Interviewer: What chemical problem does this site pose for a binder?

Designer: The target, an ArsR family transcriptional regulator from the Microgenomates group, presents a largely helical surface where leucine, methionine and phenylalanine lie among polar and charged residues. A binder has to cover the oily parts while accommodating their polar neighbours. Every structure here, and every gain, loss or tie, is computed rather than measured.

Interviewer: The target sequence is: MFISKRCNCSTKNNKCVPSRVDLQNLSDNLALLSVKSRLDLLFLLKDKAHCVCDLTEHTDMSQSLISHHISDLTAAGFVNSKREGKYVEHYLTPKGEELVNTLMTMTTETKGGEINNEK

The starting design, a minibinder of 67 residues, is: SAARRLFFLLAGLDPAEEDEETRRLAERFAERMRRAPGGVLELLRAAARFVRENAEALERVMRRRRQ

Co-folded model of the target and the binder:
């Protein structure tokens, strides 16, 4: 029996794994974030919102590839969008901001000698 | 620690109401992150390995908490 509230076995796709959906989401999010091009986009969005055209100018990626990555990041809850004039701008959600800030802190803690408890 | 925060952020769990198994898992995660090579990519790859290696314990904890 599928997960009654949100099984997404829609077509010939074998992505529906009812017994491990929660763990799969965690694994999928980590795999998503473990791609350098996606990380580059997250860090560019840390400072300000960007449309896809802006991101194209800062990276070596095509607009279609950037749009694909932004769509994945949006689905994972790290990026959001709003219309700004004639373009759609993308920015980090609070979850995305916390993720980026936490990762930056962790790289400092693992390199900087003593581990500090921040509480 | 930041590593503990990353664990709860990725798992979607509330650290305020963690049980003992969740706490031990978060501590093991934090230790694995401290041993990872520097760099954001390497940290995330180590996190992905941790998830695969501890899949059954994580599944129990995430199902039980529903946060």
């Amino acid at each position: 029996m599928f997960i009654s509230k949100r099984c997404n076995c829609s077509t010939k796709n074998n992505k529906c794994v009812p017994s491990r959906v929660d763990l799969q989401n965690l694994s999928d999010n980590l795999a998503l974030l473990s791609v350098k091009s996606r990380l580059d986009l997250l860090f560019l969005l840390k400072d300000k919102a960007h449309c896809v055209c802006d991101l194209t100018e800062h990276t070596d990626m095509s607009q279609s590839l950037i749009s694909h990555h932004i769509s994945d990041l949006t689905a994972a809850g790290f990026v959001n969008s709003k219309r700004e004039g004639k373009y759609v701008e993308h920015y980090l959600t609070p979850k995305g901001e916390e993720l980026v800030n936490t990762l930056m802190t962790m790289t400092t803690e693992t390199k900087g000698g003593e581990i500090n408890n921040e509480k | 620690s930041a590593a503990r925060r990353l664990f709860f952020l990725l798992a979607g769990l509330d650290p305020a109401e963690e049980d003992e198994e969740t706490r031990r898992l978060a501590e093991r995660f934090a230790e694995r992150m401290r041993r990872a090579p520097g760099g954001v990519l390497e940290l995330l790859r180590a996190a992905a390995r941790f998830v695969r290696e501890n899949a059954e314990a994580l599944e129990r904890v995430m199902r039980r908490r529903r946060q």

How do they meet?

Designer: Binder helix 1 sets A2, L6 and L9 against the target stretch from E98 to M106, and L10 against target L30. Helix 2 contributes M33, beside target M106. Helix 3 runs across the site, from binder V40 at target F43 to binder M62 at target L26.

Interviewer: The first round mutates the binder from R to H at position 66. What happens?

Designer: Predicted affinity is essentially unchanged, so the starting design remains the running best. The arginine, at the end of helix 3, has no stable partner, and histidine only grazes target D22.

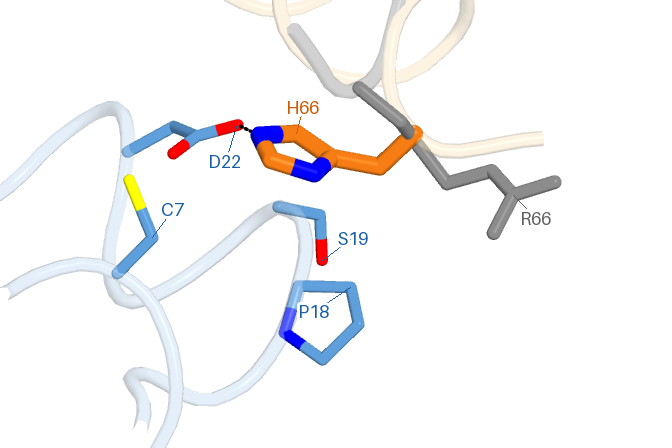
R to H at position 66, with the old side chain in gray overlaid on the new pose, the new one in orange, and target C7, P18, S19 and D22 in blue. Here and below, any dashes link polar atoms that lie close in one sampled model; the text counts only contacts that most of the models share.

Interviewer: And A to V at position 30?

Designer: It ties in silico and is not kept. Neither side chain at this helix 2 position makes lasting contact with the target.

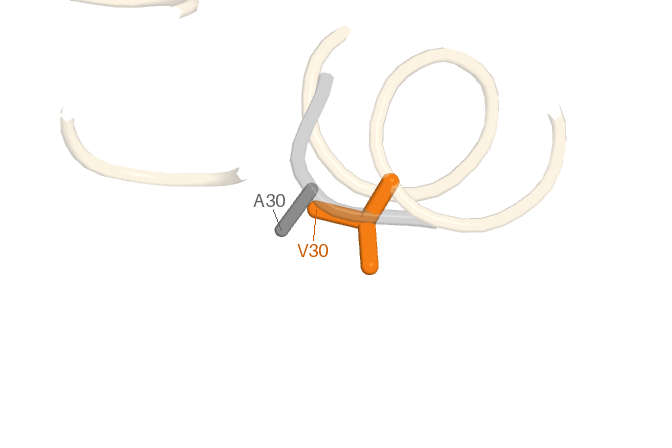
A to V at position 30, with no target residue near enough to draw.

Interviewer: What about M to T at position 62?

Designer: Predicted affinity holds level, and methionine stays. It rests against target L26, whereas the shorter threonine just brushes target D22 and L23. The L26 contact appears dispensable at this stage.

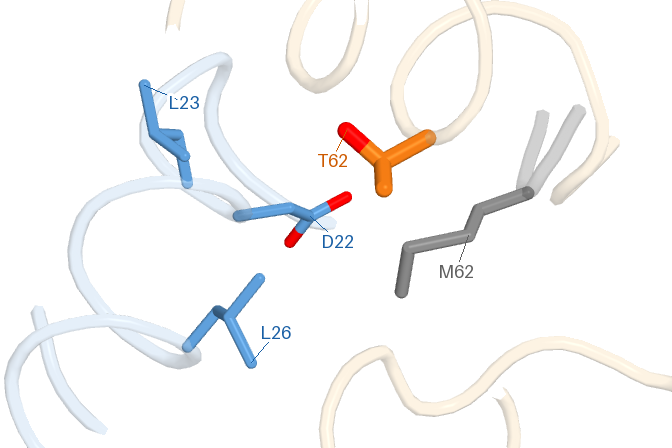
M to T at position 62, beside target D22, L23 and L26.

Interviewer: Next is V to A at position 40.

Designer: Predicted affinity increases, making this the running best. Valine on helix 3 meets target L39, F43 and L103. Alanine keeps F43 and L103, while binder L6 also loses touch with target L103. Lost contacts do not explain a gain, though a smaller side chain may let the helix settle more comfortably.

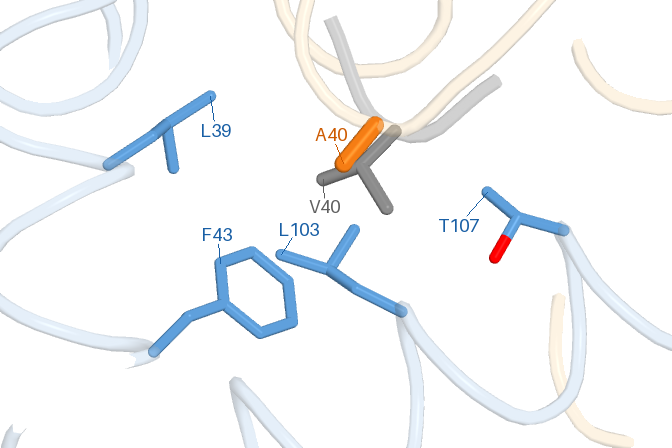
V to A at position 40, among target L39, F43, L103 and T107.

Interviewer: How does A to I at position 3 fare?

Designer: It underperforms badly in silico and is dropped. Alanine on helix 1 only skims target M106. Isoleucine presses against it, but binder A2 loses its own contact with that methionine. The branched side chain may be crowding the start of the helix.

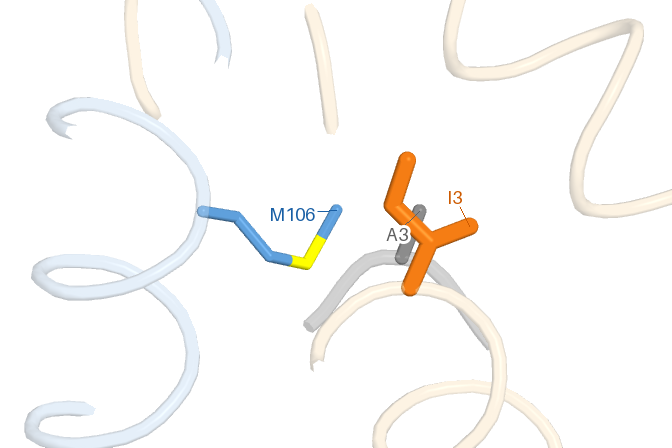
A to I at position 3, next to target M106.

Interviewer: Now a combination: A to F at position 2, R to L at position 45, and E to W at position 59.

Designer: Predicted affinity decreases sharply, and none is retained. Beforehand, binder A2 lies against target T105 and M106, while R45 and E59 on helix 3 lightly touch target S34 and L23, respectively. The mutant cannot be placed reliably on the target, so its contacts are unknown and no single mutation can be blamed.

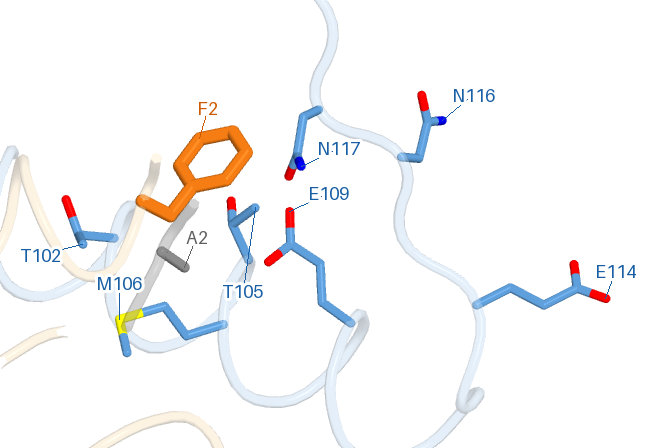
A to F at position 2, with nearby target residues including T105, M106 and E109.

Interviewer: What does M to R at position 62 do?

Designer: It underperforms the running best in silico, so methionine stays. In the current model methionine leans on target D22 and L23. Arginine hardly engages either, and binder L41 loses target L39. A positive charge might seem suited to the aspartate, but no salt bridge appears.

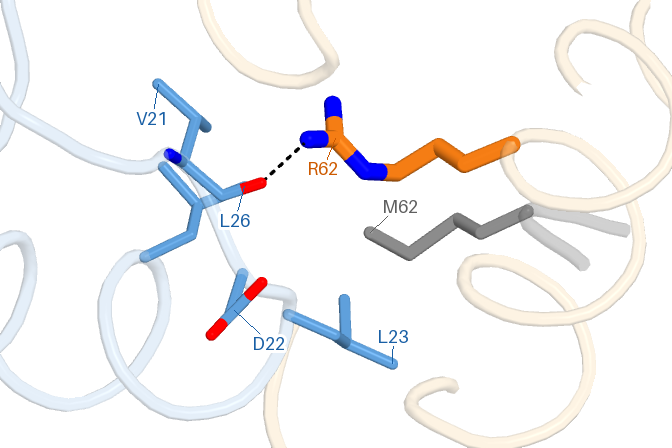
M to R at position 62, near target V21, D22, L23 and L26.

Interviewer: Then come A to S at position 2, A to L at position 40, and A to M at position 47.

Designer: There is a large decrease in predicted affinity, and the set is discarded. Binder A2 originally meets target T105 and M106, A40 meets target F43 and L103, and A47 meets target L30. No trustworthy arrangement emerges for the mutant. Crowding by leucine would fit the earlier preference for alanine over valine at position 40, but this round does not isolate it.

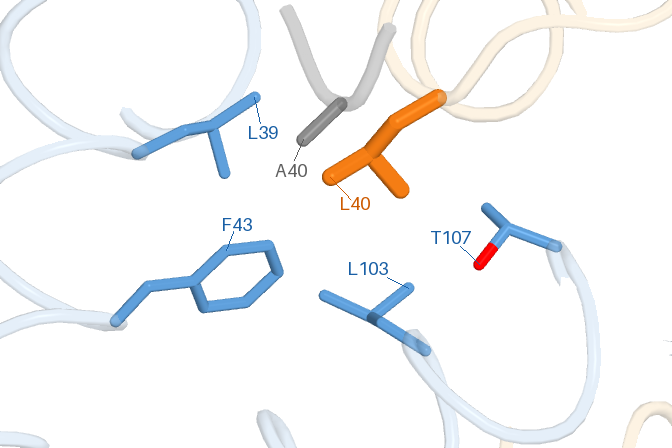
A to L at position 40, with target L39, F43, L103 and T107.

Interviewer: And A to H at position 2, alone?

Designer: Predicted affinity barely moves, so alanine remains. Histidine preserves the contacts with target T105 and M106 and adds a hydrogen bond to target E109. At the rim of an interface, such a bond may do little more than replace one with water.

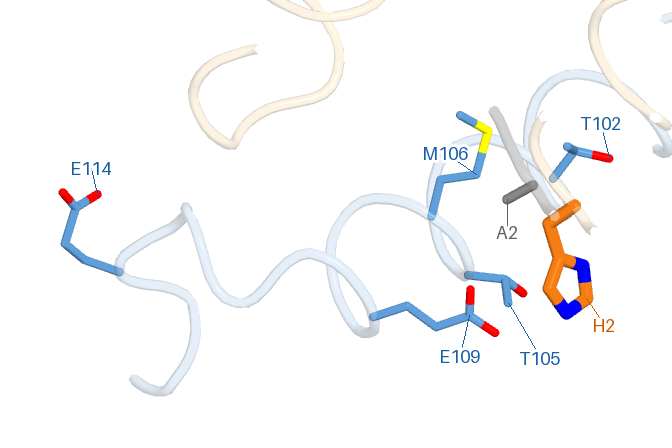
A to H at position 2, with target T102, T105, M106, E109 and E114.

Interviewer: What about L to V at position 6?

Designer: That design underperforms by a wide margin in silico, and leucine stays. Leucine on helix 1 contacts target M106, and valine contacts both T102 and M106. Binder A3, L10 and L43 also gain target M106, L26 and T107, respectively. These additions do not account for the loss. Valine is shorter and less favourable in a helix, so it may alter how the binder sits.

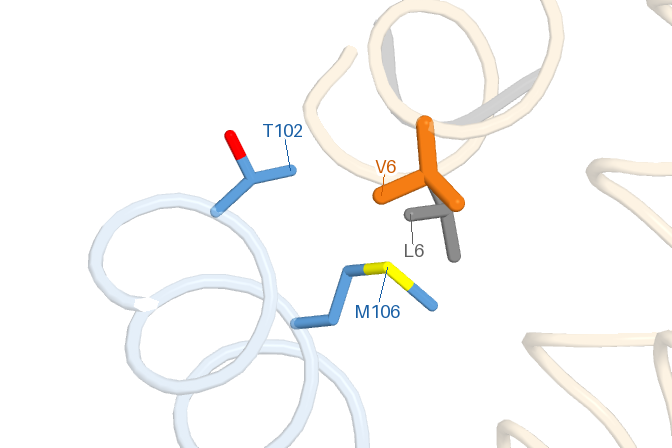
L to V at position 6, with the old binder overlaid on the new pose beside target T102 and M106.

Interviewer: Next, A to H at position 48.

Designer: This outperforms in silico and becomes the running best. Alanine on helix 3 scarcely reaches target L30. Histidine lies against target L30 and A31 and hydrogen bonds to target S27. The likely benefit is that its ring covers surface that alanine leaves open.

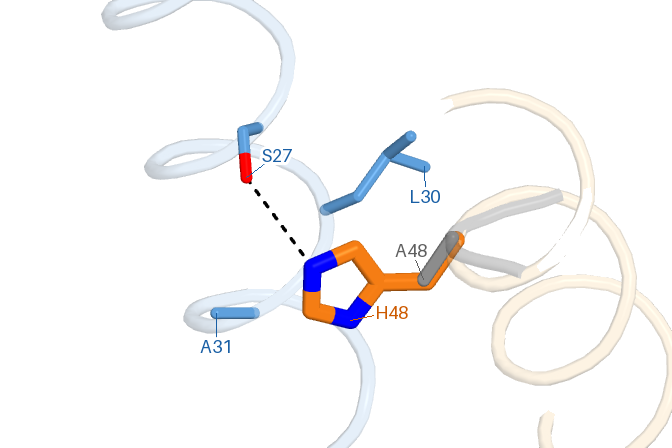
A to H at position 48, facing target S27, L30 and A31.

Interviewer: How about A to T at position 2?

Designer: There is no appreciable change in predicted affinity, and it is not carried forward. Like histidine, threonine keeps target T105 and M106 and hydrogen bonds to target E109, again without evident benefit.

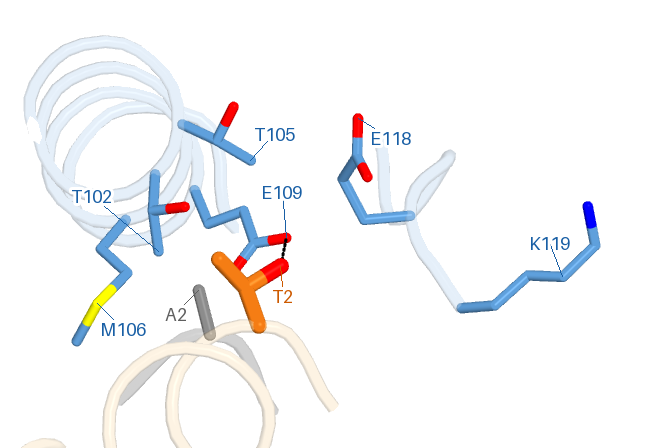
A to T at position 2, with target residues including T105, M106 and E109.

Interviewer: This round combines L to V at position 6, A to S at position 40, and A to L at position 47.

Designer: Predicted affinity decreases, so the running best stands. Position 6 keeps target T102 but loses M106, position 40 keeps target L103 but loses F43, and position 47 stays on target L30. Binder L10 gains target L33, F78 and L99, while binder A2, M33 and L44 lose target T105, M106 and L103, respectively. That suggests a shifted interface. The valine is a suspect, given its result alone, but the contributions cannot be separated.

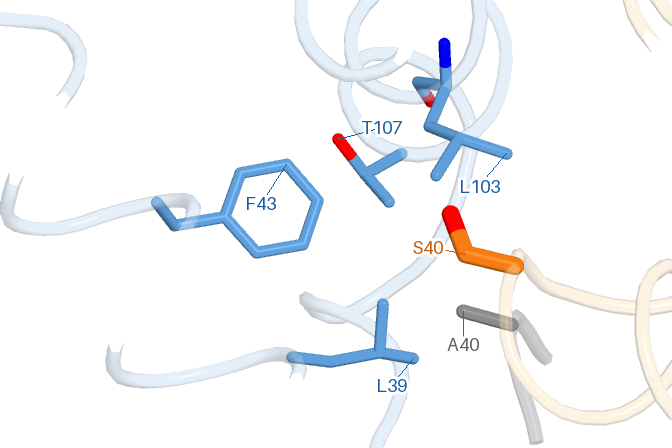
A to S at position 40, with the old binder overlaid on the new pose near target L39, F43, L103 and T107.

Interviewer: What follows from A to P at position 55?

Designer: The designs come out about even in silico, and alanine is retained. Either residue only brushes target L23. Binder E59 gains a salt bridge to target R20, while binder M62 loses target V21. Proline often disrupts a helix, and the contacts leave it unclear why helix 3 tolerates it here.

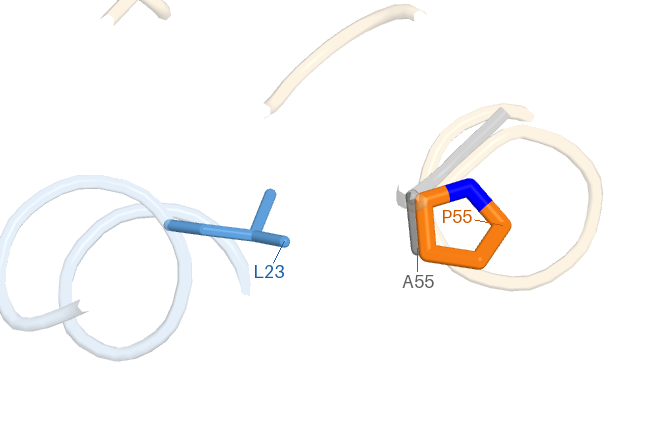
A to P at position 55, beside target L23.

Interviewer: And L to I at position 9?

Designer: Isoleucine underperforms in silico and is set aside. Leucine on helix 1 meets target E98 and L99. Isoleucine keeps E98 but trades L99 for target T102, and binder L6 picks up target L103. Branching closer to the backbone may leave it poorly shaped to reach L99.

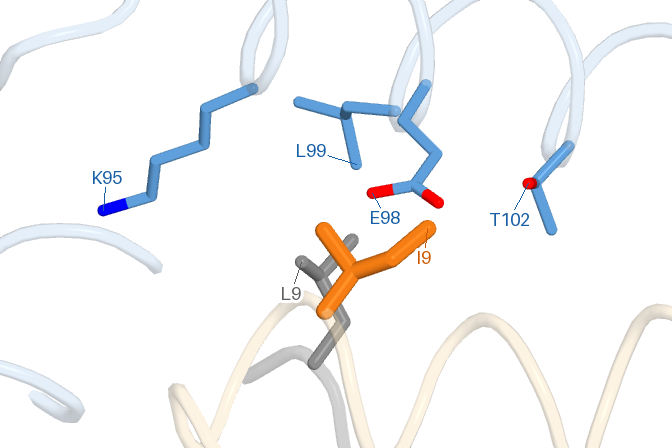
L to I at position 9, with target K95, E98, L99 and T102.

Interviewer: Now L to F at position 9, L to H at position 43, and R to H at position 66.

Designer: Together they increase predicted affinity, and all three enter the running best. Phenylalanine keeps target E98 and L99 and extends to target K95. On helix 3, H43 preserves leucine's contact with target M106 and adds a hydrogen bond to target T110. Where binder R66 only grazes target V21 and D22, H66 rests against target R20 and hydrogen bonds to it.

Elsewhere, the backbone of binder A2 hydrogen bonds to target E109, binder A3 meets target M106, and binder R45 hydrogen bonds to the backbone of target S34. No mutation can take individual credit, although H66 alone is neutral in the starting design.

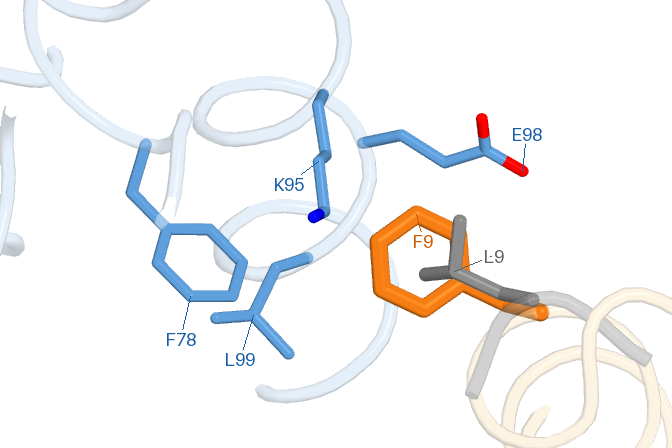
L to F at position 9, among target F78, K95, E98 and L99.

Interviewer: What about H to Y at position 48?

Designer: Predicted affinity stays about the same, so histidine remains. Tyrosine covers target S27, L30 and A31 without the hydrogen bond to S27, and binder A2 loses its backbone bond to target E109. This suggests that a ring occupying the space matters more than that particular bond to serine.

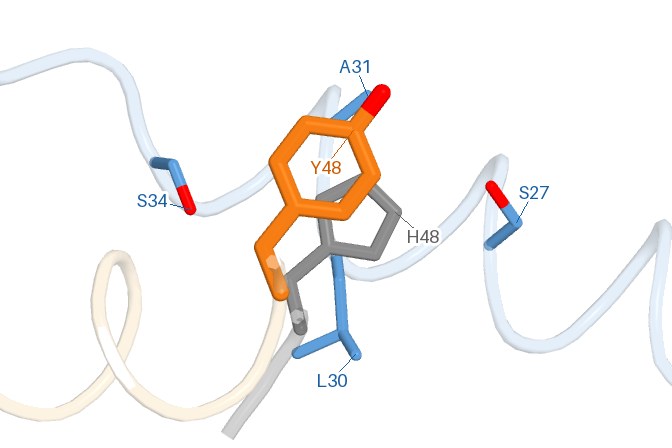
H to Y at position 48, with target S27, L30, A31 and S34.

Interviewer: And E to A at position 59?

Designer: It is a draw in silico, and glutamate stays. In the running best this helix 3 residue has no persistent target partner, and alanine makes only glancing contact with target L23.

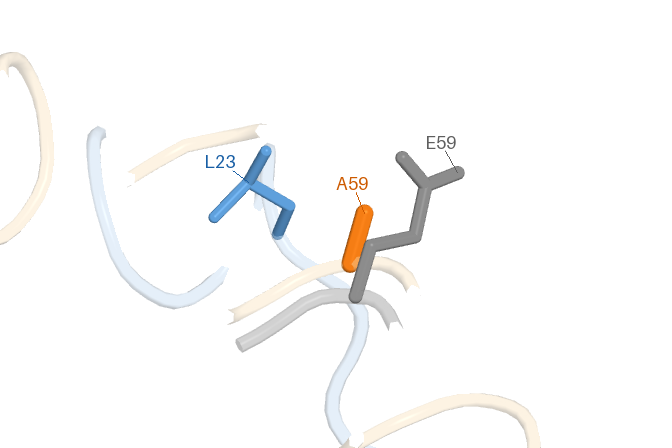
E to A at position 59, near target L23.

Interviewer: Which design is best overall?

Designer: The one carrying L to F at position 9, V to A at position 40, L to H at position 43, A to H at position 48, and R to H at position 66. It far outperforms the starting design in silico, and its interface is predicted with confidence.

Its sequence is: SAARRLFFFLAGLDPAEEDEETRRLAERFAERMRRAPGGALEHLRAAHRFVRENAEALERVMRRRHQ

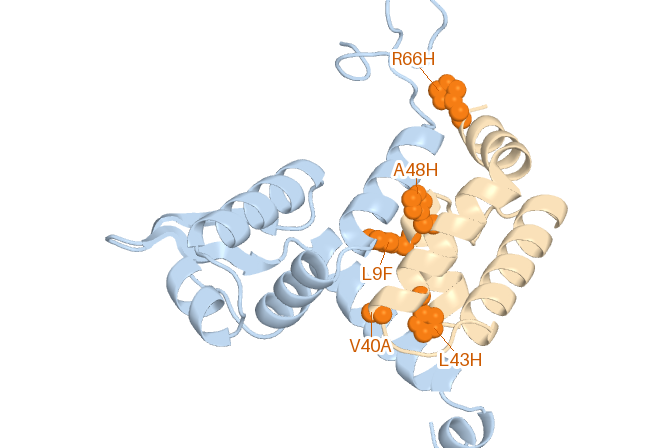
The whole final complex, with the target in pale blue, the binder in pale orange, and side chains that differ from the start as orange spheres.

Interviewer: So what does this target want from a binder?

Designer: The predictions favour a closely fitted hydrophobic centre bordered by rings. On helix 3, binder L41, L44, A47 and V51 cover the target from L26 to L39, though none is mutated alone. Position 40 does best with a small alanine against target F43 and L103, while position 48 suits histidine or tyrosine over target L30 and A31. On helix 1, the models favour leucine at position 6, beside target M106, and a side chain at position 9 that reaches target L99. Binder F9, H43 and H66 are supported as a group, with the histidines hydrogen bonding to target T110 and R20.

The predictions argue against side chains branched near the backbone at binder positions 3, 6, 9 and 40, and against arginine in place of binder M62. They show little reward for extra hydrogen bonds from position 2, or for the single mutations at the scarcely engaged positions 30, 55 and 59.